Mutating a minibinder against a bacterial methyltransferase

The starting design is a helical minibinder of 66 residues, modelled against a mostly hydrophobic, helical patch of ubiquinone biosynthesis O-methyltransferase from Actinobacillus pleuropneumoniae serotype 7. All structures and effects on binding here are computed predictions, not laboratory measurements.

Target sequence: MNNIDQTELDKFEKMAATWWDPNGSFKPIHLLNPLRLDYIQQKANGLFGKKVLDVGCGGGILSEAMAKAGANVTGIDMTTEPLDVARKHAEESGLTIDYRQTTIEDFVQNQTACHAEKFDVITCMEMLEHVPDPLSIIQSCKALLKPDGVLFFSTINRTLKAYMLVIIGAEYVLKMLPKGTHEFEKFIKPAELLNWCDMANLRCQEMKGYHFNPLTEKFWLNNDVSCNYIAMLK

Starting binder: SIFSEERQREVDKKLYDRFRRYGFSEGKAREIIDLIKREGIFELFAAVYSEDLFDKLVAALAFVFR

Here is the predicted structure of the unmutated complex.
């Protein structure tokens, strides 16, 4: 279990109680979620009946959205209380989602030993910047992906703009002190992500940047990847 | 820019004075401010009226350029 940043896990465990509060610590993700679901559905040609893995699923916000769209969802995360929240919320929503506490590296070993069917779609949202070895995550995702499957990563670019917006967001939106939440050197340039994907035999098909207007509380996608961005790979 | 020229000059001066206090040379402080403008984040500093938040943002950049 070497690909774990315990400081990052502790932060997410602490926030578990606010995960599904639309005005809590995860409000920006709740606002973003319809946009990223629409993108995933478009690029996957629909999710109905598809086998989907949500890597770093947390409290289940994206996992539930994909399950409501008809996917058969497995969510994995190393956290304890966020997964307990995810399980409870899925039950309350009438959704069946297979939530497991595991690293993706251990999950690969388990799935291989059981000769489990690989996944049509794998999502790994805002996770790579929190782990010591992003390449290991990417390689593990490739190992679990069907030959014609699609993979989505989202992360934050290593730009001064992205860094300043994180600090402002922590101070303004989340009411958190803006120290130590994300170290700038952990942000991931598109070129670094693409190089790791090439090493894992994944070809990037498209990359889009996320943008937010705090007055309208709307997110949109375009080709400006200067801050948070999402990539689709095969 | 949506900010007045007066606000822009004020922010430019505040940034310069802060980076000088962190020990950056005149040339390096100007280089950092030019980068802030090219990266499109000058307007973020101009929009921040809290002195505490402004100083936190400058500290973060000073750490990056250390």

Below, residues numbered up to 66 belong to the binder, and those from 160 upward to the target. The binder's helix 4 lays L53, L57, A60, L61, V64 and F65 across the patch, while its K56 forms a salt bridge with target E171. Helix 3 adds I41, L44 and F45, and helix 2 adds L35. Each candidate is made from the running best and compared with it.

1. Problem: What does L57→M do in helix 4? Solution: The modelled interface improves, and this candidate becomes the running best. Leucine touches target M164, I167 and I168; methionine keeps M164 and I168, while binder K56 gains L177 and F63 gains T181. The flexible, unbranched chain may let the helix settle more comfortably.

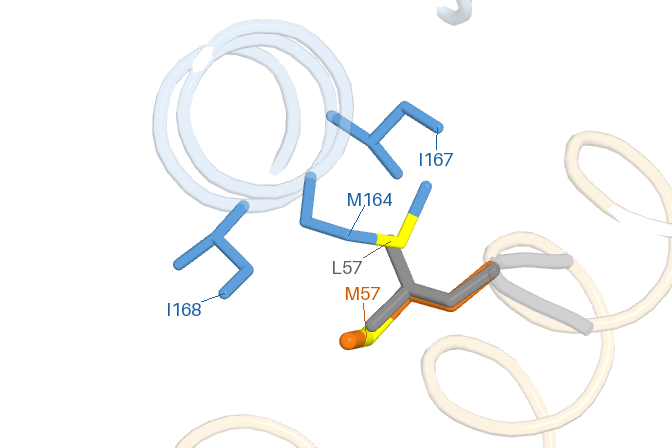
L57→M, with the old side chain in gray, the new one in orange, and target M164, I167 and I168 in blue. These views use one predicted model apiece and draw its polar contacts as dashes; the text follows the consensus of the predictions, so the two can differ.

2. Problem: How does K56→Y fare next door? Solution: The modelled interface deteriorates. Tyrosine lies against target E171, L177 and P178, but a neutral ring cannot reproduce lysine's salt bridge to E171, which is probably worth more than the added packing.

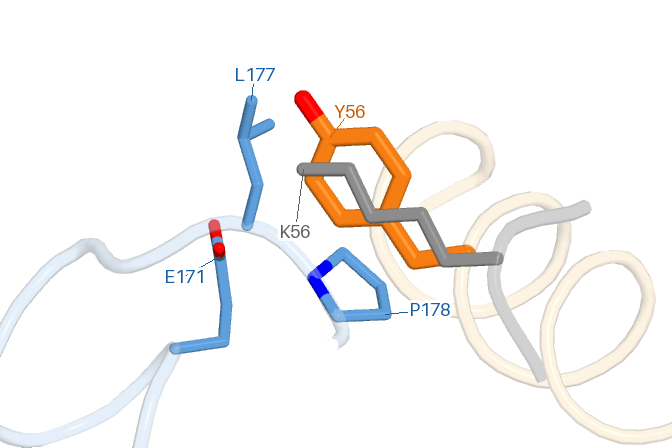
K56→Y beside target E171, L177 and P178.

3. Problem: What about a larger ring, K56→W? Solution: A sharp deterioration of the modelled interface follows. Tryptophan still reaches target E171 and L177, but the salt bridge goes, and binder L44 and L53 both lose I168. Bulk seems to compound the loss of charge.

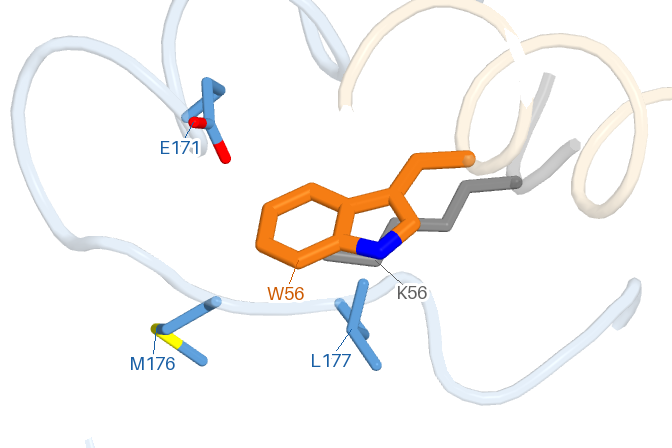
K56→W with target E171, M176 and L177.

4. Problem: What comes of Y22→R in helix 1? Solution: The modelled interface is essentially unchanged, so Y22 stays. Neither side chain has a stable contact with the target, which may be why the swap matters little, although binder K56 loses touch with L177.

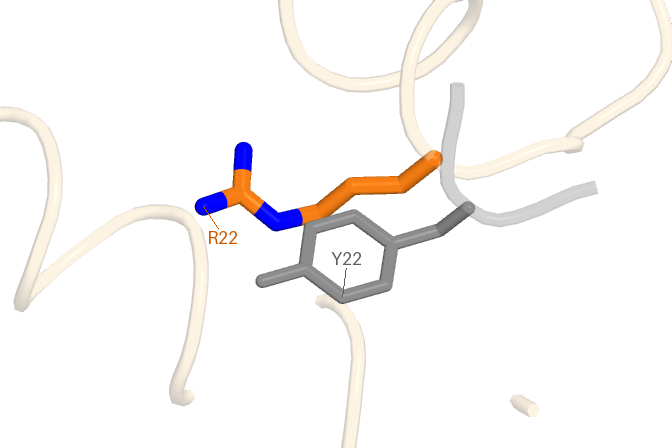
Y22→R, with no target residue near enough to draw.

5. Problem: How does helix 4 respond to A60→Y? Solution: The modelled interface deteriorates severely. Alanine sits against target Y163, whereas with tyrosine the binder cannot be placed with confidence. A space suited to a methyl group probably has no room for a ring.

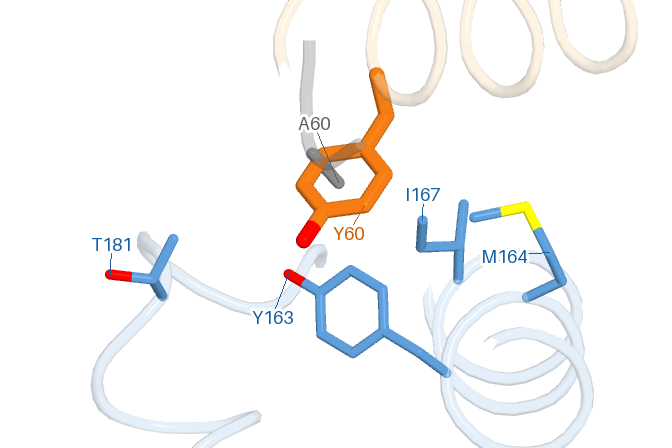
A60→Y among target Y163, M164, I167 and T181.

6. Problem: What happens with L53→M, early in helix 4? Solution: Here the modelled interface deteriorates. Methionine keeps leucine's contacts with target I168 and E171 but drops I167, and the salt bridge from binder K56 disappears. Leucine's branched shape may help hold this end of the helix in position.

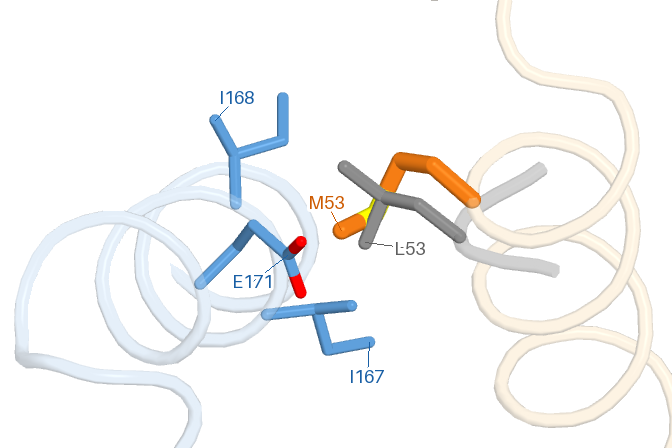
L53→M next to target I167, I168 and E171.

7. Problem: What is the effect of I41→K in helix 3? Solution: The modelled interface deteriorates greatly. Isoleucine rests on target L160 and K161, and the lysine variant has no reliable placement. A positive charge is plausibly unwelcome beside a leucine and another lysine.

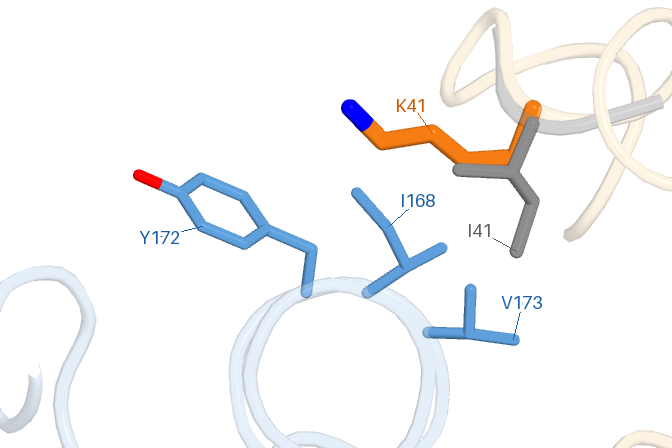
I41→K, with the old binder overlaid on the new pose and target I168, Y172 and V173 drawn.

8. Problem: And L61→Y, back in helix 4? Solution: There is a large deterioration in the modelled interface. Leucine nestles against target M164, but tyrosine leaves the binder's position uncertain. Its longer, rigid side chain and polar tip may fit this hydrophobic spot poorly.

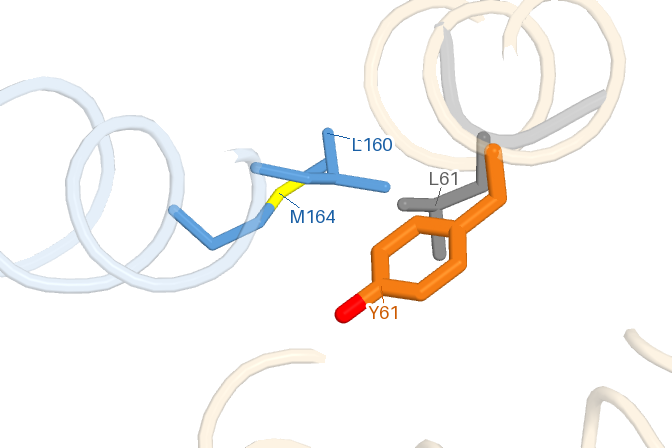
L61→Y near target L160 and M164, with the old binder superimposed on the new pose.

9. Problem: Where does F63→H, late in helix 4, lead? Solution: The modelled interface improves slightly, and H63 joins M57 in the running best. Histidine is smaller and more polar than phenylalanine, but both touch target T181, so the contacts do not explain the gain.

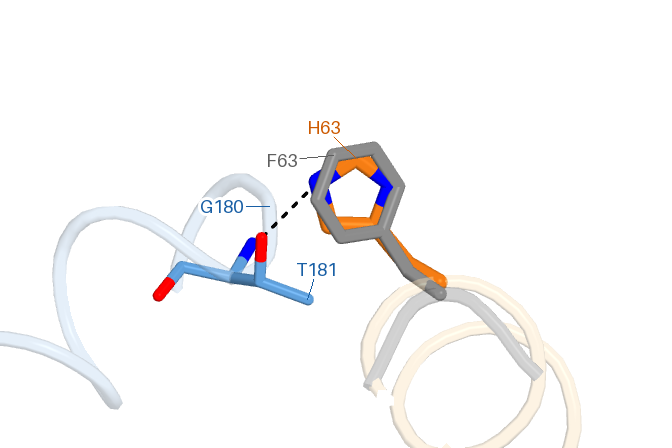
F63→H alongside target G180 and T181.

10. Problem: What does H63→L do at the same spot? Solution: The modelled interface holds about level, and histidine stays. Leucine keeps target T181 and adds G180 to no clear benefit, suggesting that hydrophobic packing here counts for little.

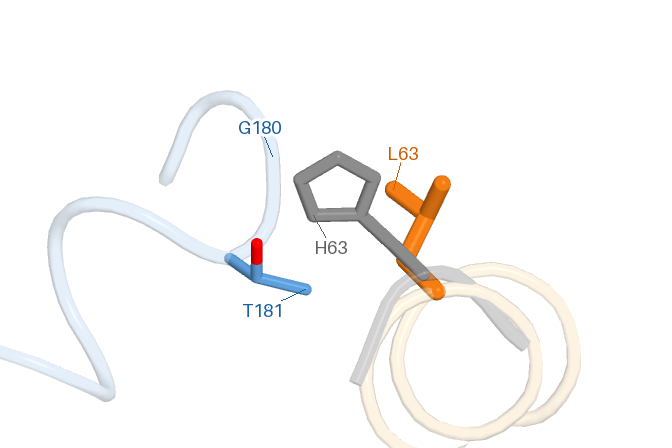
H63→L with target G180 and T181.

11. Problem: How does F65→K play out at the end of helix 4? Solution: The modelled interface deteriorates steeply. Phenylalanine covers target L160; with lysine, no dependable arrangement of the complex emerges. A charged chain is probably a poor substitute for that nonpolar cover.

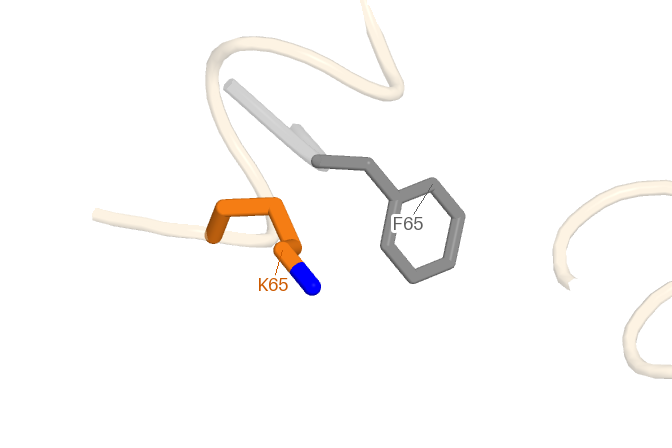
F65→K, with the old binder laid over the new pose and no target residue close enough to show.

12. Problem: What do A60→M and H63→Y do together? Solution: The pair makes the modelled interface deteriorate sharply. Methionine extends from target Y163 to I167, tyrosine gives up histidine's contact with T181, and binder V64 loses F184. Crowding at position 60 would agree with candidate 5, but neither mutation is tested alone.

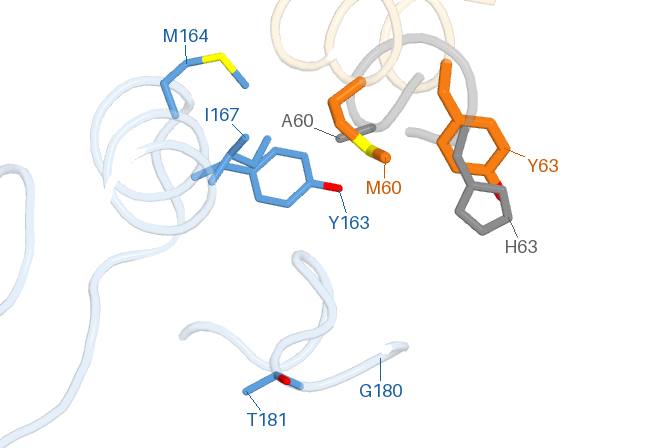
A60→M and H63→Y with target Y163, M164, I167, G180 and T181.

13. Problem: What about a polar side chain, A60→Q? Solution: The modelled interface deteriorates heavily. Where alanine only touches target Y163, glutamine hydrogen-bonds to Y163 and H182 and meets I167, yet binder F65 comes off L160. The new bonds apparently cannot repay the cost of fitting in a longer chain.

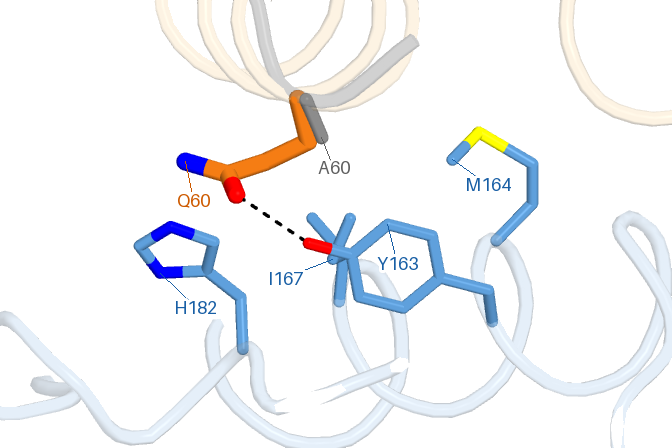
A60→Q amid target Y163, M164, I167 and H182.

14. Problem: How does the hydrophobic A60→F compare? Solution: Again the modelled interface deteriorates by a wide margin. The ring reaches target L160, M164 and F184 as well as Y163, but binder L35 loses L160, F45 loses M164, and K56 loses its salt bridge. Larger residues fare badly here whether polar or not, which points to size as the limit.

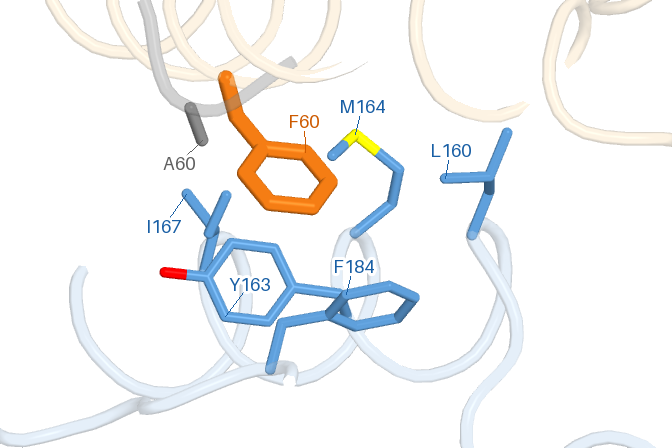
A60→F with target L160, Y163, M164, I167 and F184.

15. Problem: What results from pairing H63→K with V64→I? Solution: A slight improvement in the modelled interface carries both into the running best. Lysine lets go of target T181, isoleucine keeps valine's partners Y163 and F184, and binder L61 picks up L160. An extra carbon may fill the space by those rings better, though the two mutations' effects cannot be separated.

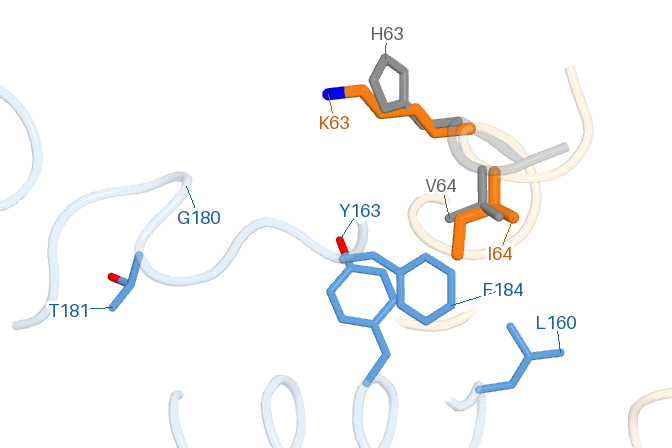
H63→K and V64→I with target L160, Y163, G180, T181 and F184.

16. Problem: What does L35→Q do in helix 2? Solution: It leaves the modelled interface much as it was, and L35 is retained. Glutamine touches target L160 as leucine does, and binder E39 and I64 also reach L160, while V48 loses I168. This position appears to tolerate a neutral polar chain.

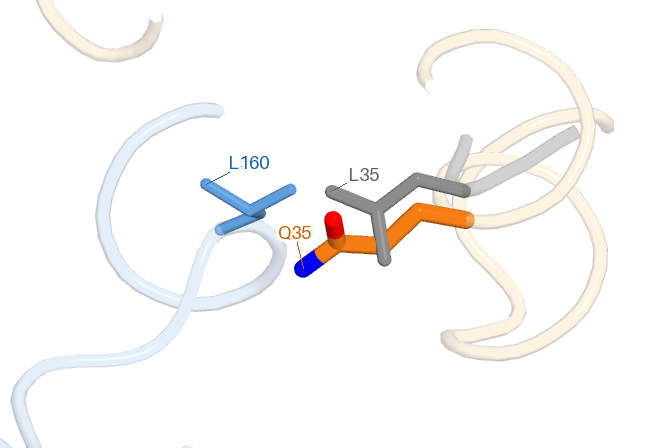
L35→Q beside target L160.

17. Problem: How do Q8→R and I64→V fare in combination? Solution: The modelled interface deteriorates. Position 8, in helix 1, has no lasting target contact either way, and valine meets Y163 and F184 just as isoleucine does, so the contacts offer no explanation. The result fits a preference for isoleucine, but the arginine could also be responsible.

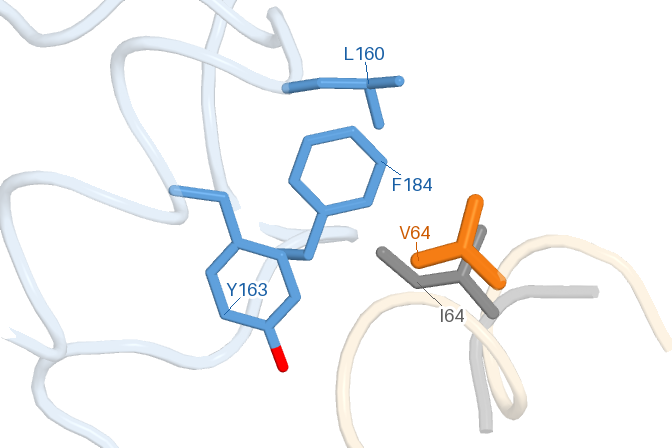
I64→V near target L160, Y163 and F184.

18. Problem: What follows from L35→Y with F45→A, in helices 2 and 3? Solution: The modelled interface deteriorates drastically. Tyrosine stays on target L160, but alanine cannot reach M164 as phenylalanine does; binder L61 also loses L160, and I64 loses F184. A gap left by the missing ring is a plausible cause, though the bulkier tyrosine may contribute.

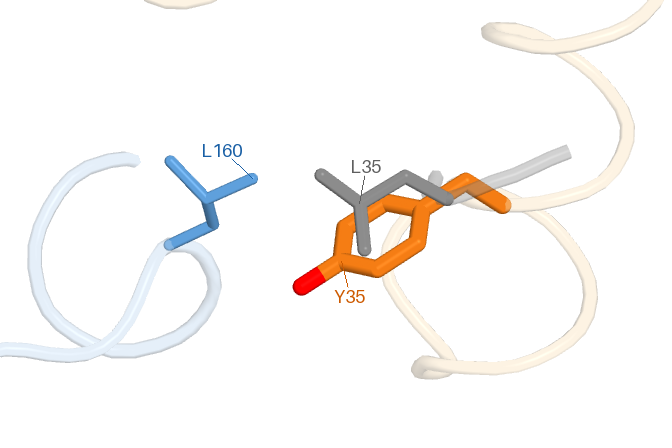
L35→Y next to target L160.

The best design overall is candidate 15, which carries L57→M, F63→K and V64→I relative to the start. Its modelled interface is greatly improved over the starting one and is predicted with confidence.

Final binder: SIFSEERQREVDKKLYDRFRRYGFSEGKAREIIDLIKREGIFELFAAVYSEDLFDKMVAALAKIFR

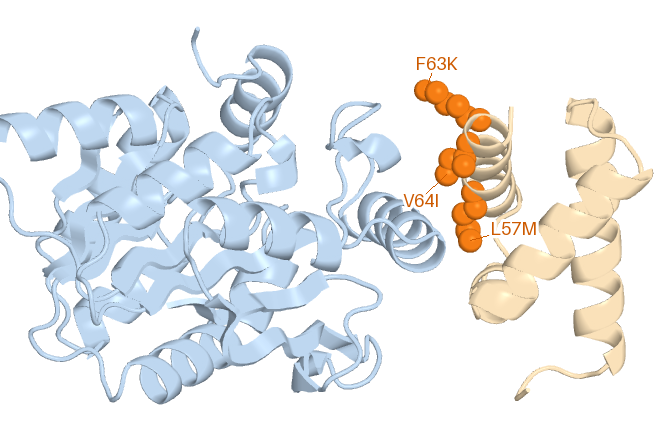
The final complex, with the target in pale blue, the binder in pale orange, and the side chains that differ from the start as orange spheres.

Against this target, the predictions favor a closely fitted hydrophobic face. On binder helix 4, that means leucine at 53 against I167 and I168, methionine at 57 against M164 and I168, leucine at 61 and phenylalanine at 65 around L160, and probably isoleucine at 64 against Y163 and F184. Nonpolar I41, L44 and F45 support this face from helix 3. Position 60 does best as a small alanine against Y163, and position 56 as a lysine paired with E171. Position 63 is more forgiving, and 35 accepts glutamine.

The predictions disfavor larger residues at 60, aromatic rings at 56, tyrosine at 61, and lysine at 41 or 65. Even a side chain that adds contacts of its own can leave the modelled interface worse when other binder residues lose theirs.